# Side-chain changes in a nanobody modelled against a PqqD family protein

The starting design is a 125-residue nanobody that sits along a β-strand of its target, a PqqD family protein from Alicyclobacillus fastidiosus.

Target sequence: MADQFKISPHLEVVEADDEWIVLNASNYTITKLNKSGGQILSLLKNPASLRGMVDHLRDQYANVDQHTESEISAFLQELLEIGLVEPVNS

Starting design: QVQLVESGGGLVQAGGSLRLSCAASGRIFSNYLMGWFRQAPGKEREFVAAIRWGDGSTYYADSVKGRFTISRDNAKNTVYLQMNSLKPEDTAVYYCAALRRFEIGGSGYYKPDYWGQGTQVTVSS

The two are predicted to dock like this:
């Protein structure tokens, strides 16, 4: 498993109100993310680890715990599967 | 099985307007996006606008916001693209698409399921 992850280079992002619309030009897909999904994707504009993402969210919210880490990990796997995020191996 | 047929393309002077139609044969489910993509010569096919079939929520590429309006008529199984203030840069083949929804973490993921054959739009200066 890769240590870090980053946003894919083929995305166009449109923010509107409390949602993100992500256009993937490589496969013509459209992904609608809620606010928290968009925040996670925004963190990955620079390479970040799962731990780094969780630590950042803890700075923003007082009640982050292991269930939150597990939810972030599952969401990250979904983003990898649909091509919005890429692993950074090093 | 769905077939999509575009119409309404043509030649228009810059600043003009055109209205594209996309008639669907068959059932469009409420959670689909119906939309328009375009491809200019030598360029990749790009997103233009989409509308969610069930609730009418609309989405636009930044390059067309304020000039293009997508709408739907559920009874006629048809999607429309009203294109105003046309520019030479809008010259392209316009494709209608039906995008199937997949669930991801409570968010929406839409993948093209059906494509139309395209209609040419040419905007002269």
């Amino acid at each position: 498993m890769a240590d870090q992850f980053k946003i894919s280079p083929h995305l166009e992002v449109v923010e509107a109100d409390d949602e993100w619309i992500v256009l993937n030009a490589s496969n013509y897909t459209i992904t609608k993310l809620n606010k928290s999904g968009g925040q996670i994707l925004s963190l990955l504009k620079n390479p970040a680890s799962l731990r780094g993402m969780v630590d950042h969210l803890r700075d923003q919210y007082a009640n982050v715990d292991q269930h939150t880490e597990s939810e972030i990990s599952a969401f990250l796997q979904e983003l990898l599967e649909i091509g919005l995020v890429e692993p950074v191996n090093s | 099985q769905v077939q999509l047929v575009e119409s309404g393309g043509g030649l228009v002077q810059a600043g003009g307007s055109l209205r594209l139609s996309c008639a669907a044969s068959g059932r469009i489910f409420s959670n689909y996006l119906m939309g328009w993509f375009r491809q200019a010569p030598g360029k990749e096919r790009e997103f233009v606008a989409a509308i969610r079939w069930g609730d009418g929520s609309t989405y636009y590429a930044d390059s067309v916001k304020g000039r293009f309006t997508i709408s739907r008529d559920n009874a006629k199984n048809t999607v429309y693209l009203q294109m105003n203030s046309l520019k030479p840069e809008d010259t392209a083949v316009y494709y209608c698409a039906a995008l199937r929804r997949f669930e991801i973490g409570g968010s929406g993921y839409y993948k093209p399921d059906y494509w139309g054959q395209g209609t040419q739009v040419t905007v002269s200066s």

Residues are numbered sequentially along each chain, not by an antibody scheme. In the binder's CDR3 loop, G108 and Y110 form backbone hydrogen bonds with target K32 and I30, while I104 rests against a target helix at E78 and I82. Binder F37, R45, P112 and W115 gather around target Y28, and binder L33, F47, L99 and Y110 around target I30. All structures and outcomes here are computed, so statements about binding describe the predicted interface and are untested by experiment.

Each design is made from the best one so far, called the parent, and compared with it.

## 1. Y109→T and Y110→I

In CDR3, Y109 lies against target T29 and I82, and Y110 meets target I30 with both backbone and side chain. The variant with Y109→T and Y110→I shows far poorer predicted binding. The model cannot place it reliably on the target. Short, branched side chains may not cover the surface that the rings did, though the two effects cannot be separated.

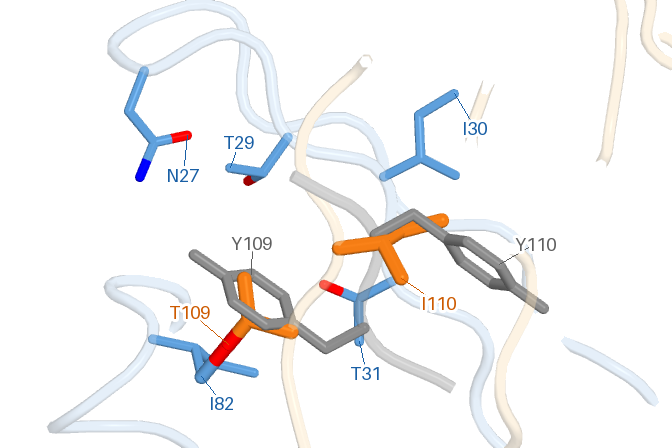
Y109→T and Y110→I near target T29, I30 and I82, with old side chains in gray, new ones in orange and target residues in blue. Throughout, dashed lines are the polar contacts of just the one model drawn; a bond that most other predictions lack is treated as absent in the text.

## 2. I104→N

Binder I104 leans on the target helix at E78 and I82. In the I104→N variant, predicted recognition of the target is much poorer than in the parent. No dependable binding position emerges. Asparagine is close to isoleucine in size but polar, which suggests that this contact needs a nonpolar side chain.

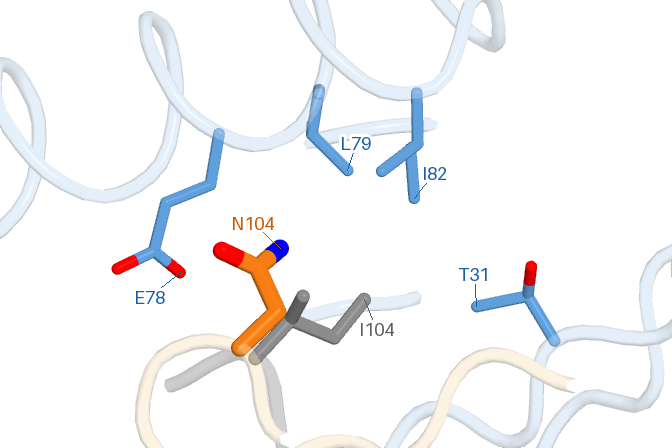
I104→N, overlaid on the parent's pose, near target E78, L79 and I82.

## 3. Y109→K

This change puts a flexible, positively charged side chain in place of the ring that touches target T29 and I82. According to the model, Y109→K likely diminishes binding greatly. The arrangement of the complex becomes uncertain. With only one residue changed, the loss points to Y109 itself, whose flat ring probably suits this partly nonpolar patch better than a charge does.

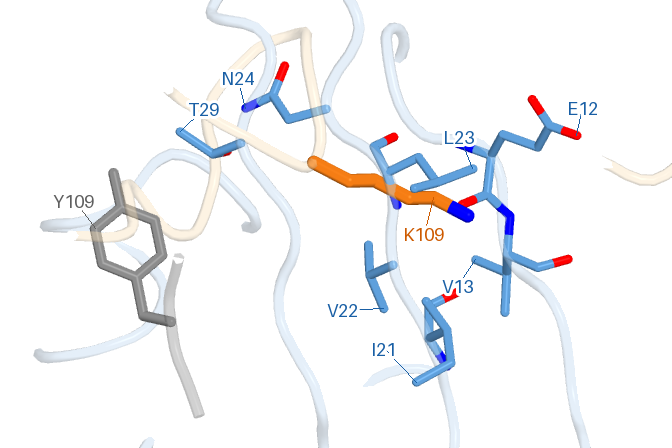
Y109→K, superimposed on the parent's pose, with target E12, I21, L23 and T29.

## 4. L33→W

The binder's L33, in CDR1, belongs to the cluster around target I30. The L33→W variant shows much weaker computed binding. Its contacts cannot be assigned with confidence. Tryptophan is also hydrophobic, so the likely difficulty is its bulk in a space shared by several side chains.

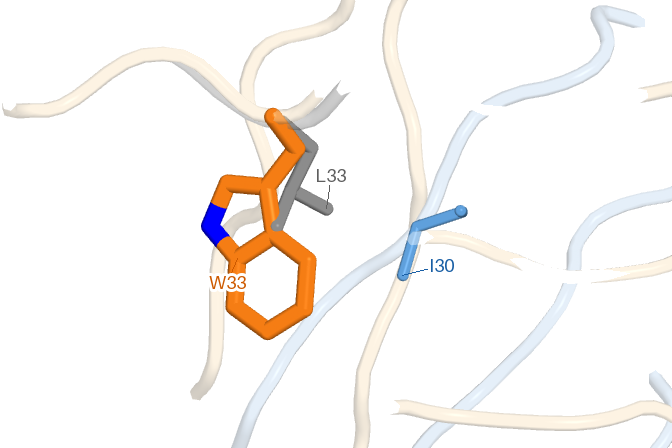
Binder L33→W, laid onto the parent's pose, beside target I30.

## 5. S107→M and P112→Y

In CDR3, S107 only grazes target K32 and L33, whereas P112 sits against target Y28 and T29. With S107→M and P112→Y, modelled recognition falls far below that of the parent. The binder finds no convincing placement. Losing proline may loosen the loop, or either larger side chain may crowd the interface.

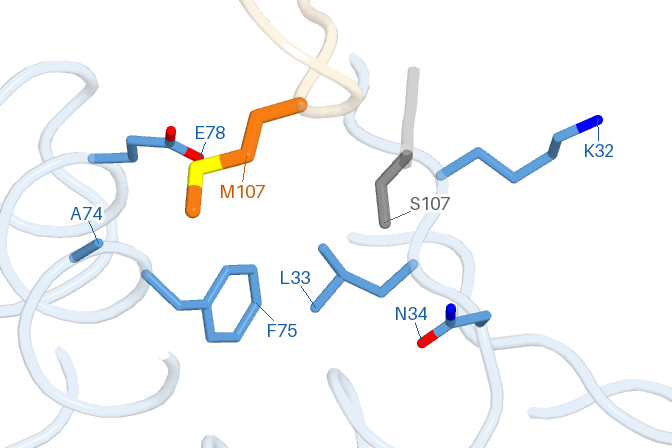
S107→M, overlaid on the parent's pose, with target K32, L33, F75 and E78.

## 6. Y109→Q and Y110→F

Of the two tyrosines that cover target T29, I30 and I82, the first becomes an amide and the second loses only its hydroxyl. The model indicates that Y109→Q with Y110→F likely weakens binding severely. No trustworthy complex results. Given design 3, loss of the ring at 109 is a plausible cause, although a role for the Y110 hydroxyl is not excluded.

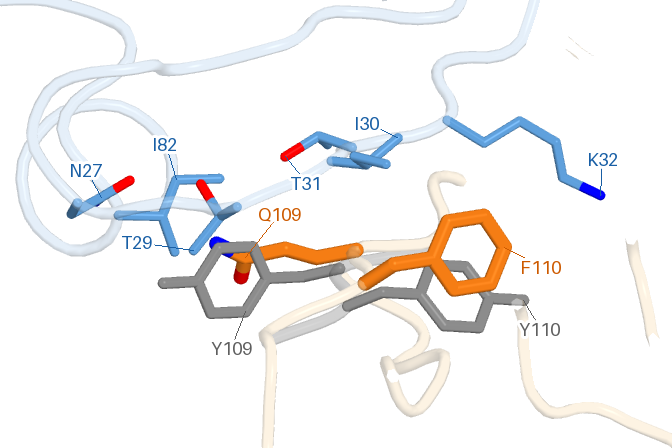
Y109→Q and Y110→F near target T29, I30, K32 and I82.

## 7. A50→V and Y109→D

A50, in CDR2, is at the fringe of target I30, and binder Y109 contacts target T29 and I82. The variant with A50→V and Y109→D shows far poorer predicted binding. Its position on the target is unresolved. Valine may add crowding, but the result fits the other polar replacements of Y109.

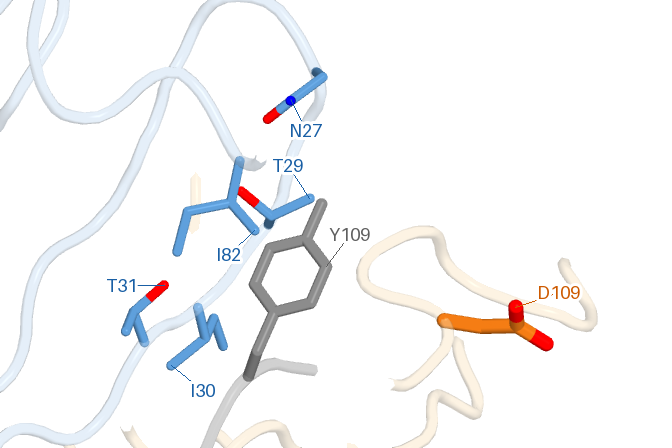
Y109→D, superimposed on the parent's pose, near target T29, T31 and I82.

## 8. S107→V and G108→Y

Binder S107 makes only glancing contact with target K32 and L33, and G108 pairs its backbone with that of target K32. With S107→V and G108→Y, predicted recognition is improved over the parent, and this design becomes the new parent.

V107 reaches target F75 and I82, while Y108 keeps the backbone bond. Binder I104 gains contact with target E81, and Y109 shifts from target T29 to T31. Added nonpolar contact may help, as may a less flexible backbone at 108, but neither change is tested alone.

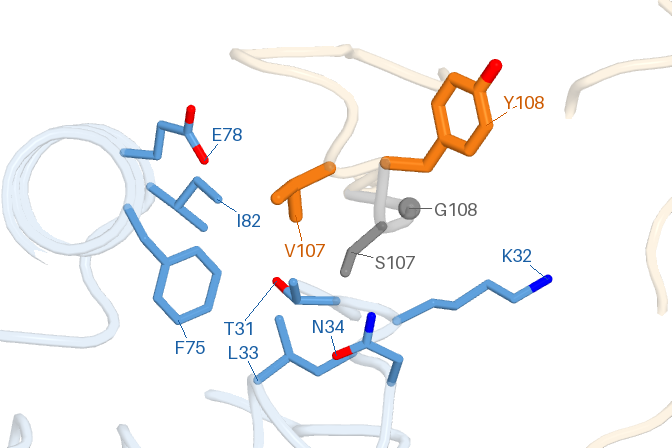
S107→V and G108→Y with target K32, L33, F75 and I82.

## 9. I104→Y and G105→H

Binder I104 now touches target E78, E81 and I82, and G105 just brushes target E78. By the model's account, I104→Y with G105→H likely diminishes binding sharply. The binder is no longer placed with any certainty. A ring at 104 may be too large to lie against the helix, though the histidine could also contribute.

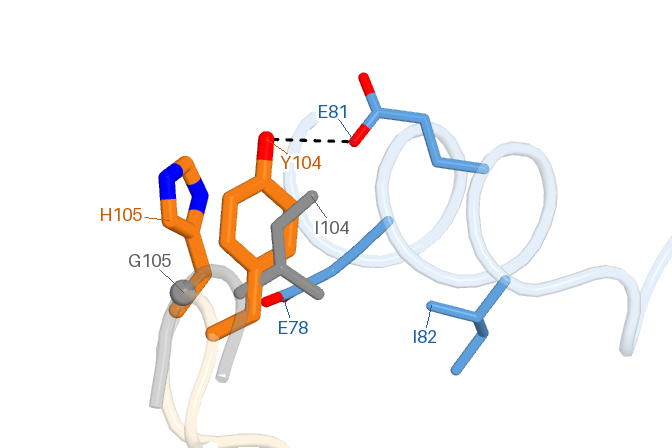
I104→Y and G105→H beside target E78, E81 and I82.

## 10. L99→V and Y110→K

Both CDR3 residues press on target I30, and Y110 also bonds to its backbone and touches target K32. The variant with L99→V and Y110→K shows much poorer computed binding. It yields no reliable set of contacts. Both changes probably thin the hydrophobic cover over target I30, and the lysine may be repelled by target K32.

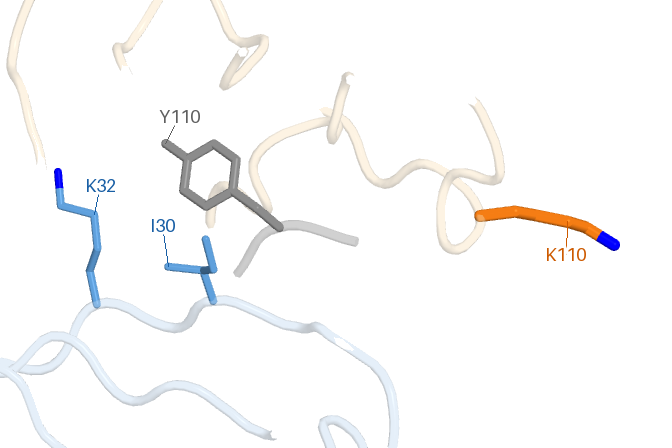
Y110→K, laid onto the parent's pose, with target I30 and K32.

## 11. Y59→S and V107→G

In the parent, Y59 of CDR2 rests on target I21 and hydrogen-bonds to target K32, while V107 contacts target F75 and I82. With Y59→S and V107→G, modelled recognition is better than in the parent, and both changes are carried forward.

S59 has no persistent contact, and G107 only skims target K32 and L33. Binder L33 also loses target I30, and I104 loses target E81. However, the backbones of binder G105 and G106 gain hydrogen bonds to target E78 and N34 respectively, and Y108 settles against target K32. Glycine may let the loop lie closer, trading side-chain packing for backbone bonds, although its share of the gain is unknown.

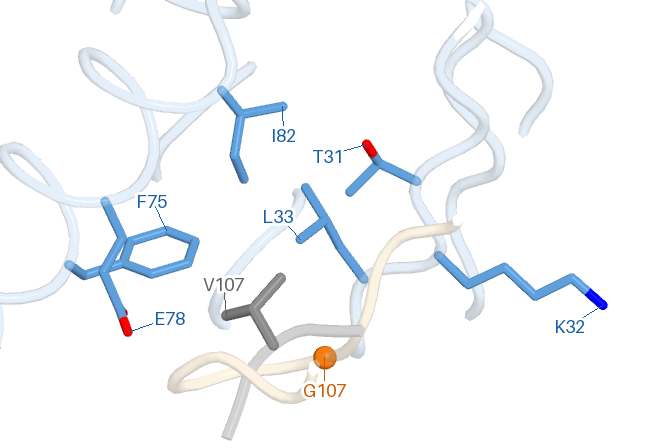
V107→G near target K32, L33, F75 and I82.

## 12. R101→E

R101, in CDR3, has no lasting contact with the target, and this change reverses its charge. The model suggests that R101→E likely enhances binding, so the design becomes the parent.

E101 makes no steady contact either. Elsewhere, binder L33, Y109 and Y110 regain target I30, T29 and K32 respectively, while I104 loses target I82 and Y108 stops packing against target K32. Binder R52 is also no longer close to the like charge of that lysine. Reduced repulsion is a possible reason, but the contacts offer no direct explanation.

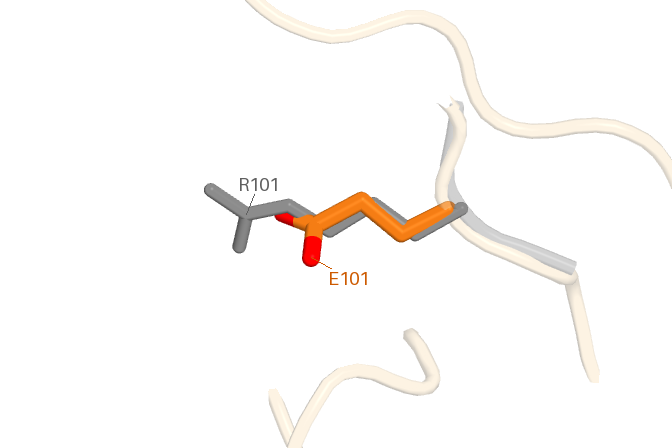
R101→E, with no target residue near enough to be drawn.

## 13. S57→T and G106→Y

S57, in CDR2, scarcely reaches target K32, and binder G106 bonds to the backbone of target N34. The variant with S57→T and G106→Y shows better predicted binding and takes over as parent.

Y106 retains the backbone bond and lays its ring against target N34, S36, G37, I40 and F75, whereas T57 remains peripheral. Binder S59 gains a hydrogen bond to target K32, and binder D62 comes near the like charge of target E12. The newly covered surface is the likeliest source of the gain, though the paired change leaves this unproven.

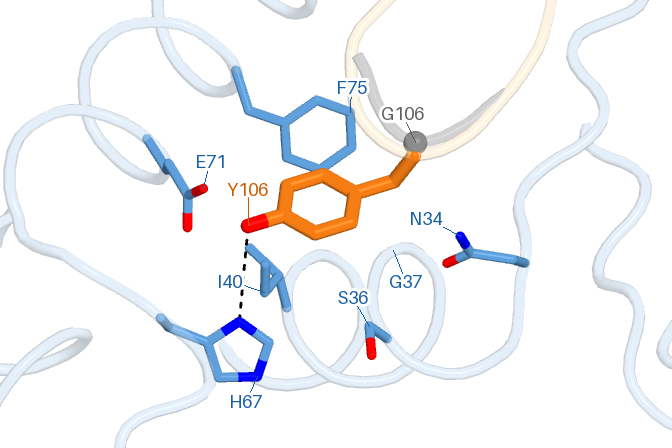
G106→Y with target N34, S36, G37, I40 and F75.

## 14. I104→L and G105→Y

Both binder residues meet target E78, I104 through packing and G105 through a backbone hydrogen bond. With I104→L and G105→Y, predicted recognition is about equal to that of the parent, which is retained.

L104 touches target E78 and I82. Y105 keeps the hydrogen bond and lies on target A74, F75 and E78, but Y106 loses its packing against target N34. Gains and losses may cancel, so a larger contact area need not make a better design.

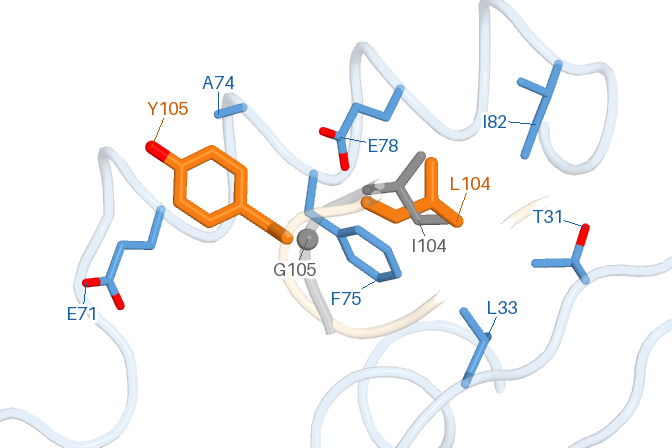
I104→L and G105→Y beside target A74, F75, E78 and I82.

## 15. G105→V and Y106→R

Binder G105 bonds to target E78, and Y106 covers the patch around target G37, I40 and F75. According to the model, G105→V with Y106→R likely reduces binding greatly. No well-defined complex is obtained. Arginine is probably a poor substitute for a ring on this largely nonpolar patch, and a branched valine may also strain the loop.

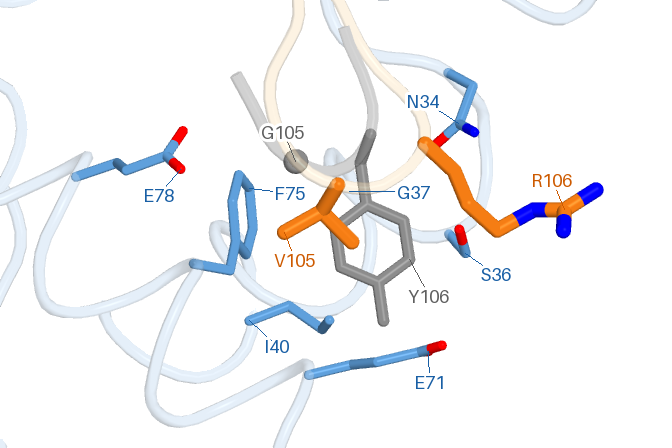
G105→V and Y106→R near target N34, G37, I40, F75 and E78.

## 16. G107→L

Binder G107 makes only light contact with target K32 and L33. The G107→L variant shows far weaker modelled binding. Its placement is too uncertain to read contacts from. Valine was accommodated here in design 8, so glycine is not always required. Leucine may be too long, or the loop in its later arrangement may leave no room for a side chain.

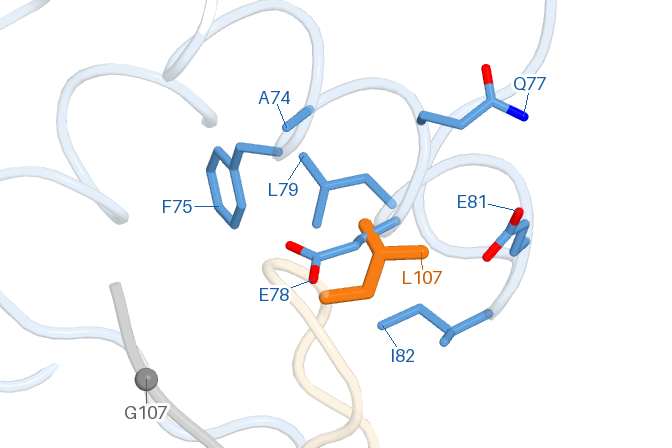
G107→L, overlaid on the parent's pose, with target F75, E78 and I82.

## 17. G105→A and G107→P

Binder G105 supplies a backbone bond to target E78, and G107 lies lightly by target K32 and L33. With G105→A and G107→P, computed recognition is much poorer than in the parent. The model settles on no credible arrangement. Since position 105 accepted tyrosine in design 14, the backbone restriction of proline is the more likely cause, although it is not isolated.

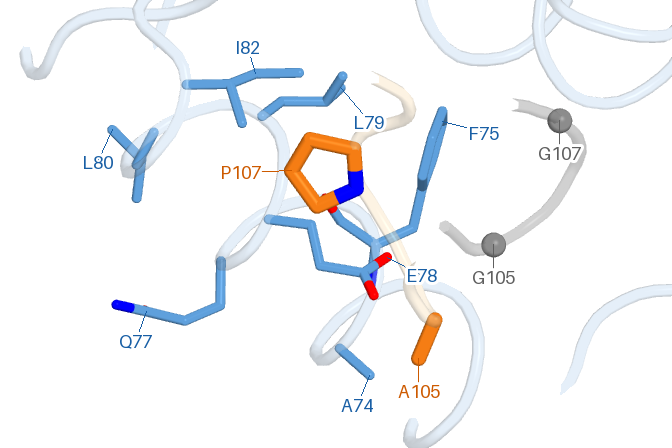
G105→A and G107→P, superimposed on the parent's pose, with target A74, F75, E78 and I82.

## The resulting design and what the target favors

Design 13 is the best overall, with a confidently modelled interface and far better predicted binding than the start. It differs from the starting design by S57→T, Y59→S, R101→E, G106→Y, S107→G and G108→Y.

Final sequence: QVQLVESGGGLVQAGGSLRLSCAASGRIFSNYLMGWFRQAPGKEREFVAAIRWGDGTTSYADSVKGRFTISRDNAKNTVYLQMNSLKPEDTAVYYCAALREFEIGYGYYYKPDYWGQGTQVTVSS

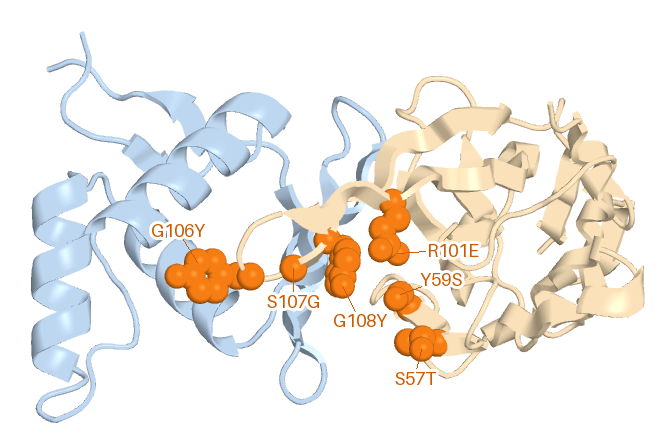
The whole final complex, with the target in pale blue, the binder in pale orange and the side chains that differ from the start as orange spheres.

The predictions favor a CDR3 whose backbone pairs with the target's, through binder positions 106, 108 and 110 opposite target N34, K32 and I30. Tyrosine occupies all three in the best design, with Y106 covering the patch around target I40 and F75. The predictions also favor tyrosine at 109, against target T29 and I82, and a medium aliphatic side chain at 104, against the helix. Binder L33, F47 and L99 enclose target I30, while binder F37, R45, P112 and W115 hold target Y28. Away from direct contact, glutamate is preferred to arginine at binder position 101.

The clearest things to avoid in the binder are asparagine at 104, lysine at 109, tryptophan at 33 and leucine at 107, where the final loop favors glycine. Paired changes argue, less decisively, against other polar residues at 109, a positive charge at 106 or 110, and proline at 107.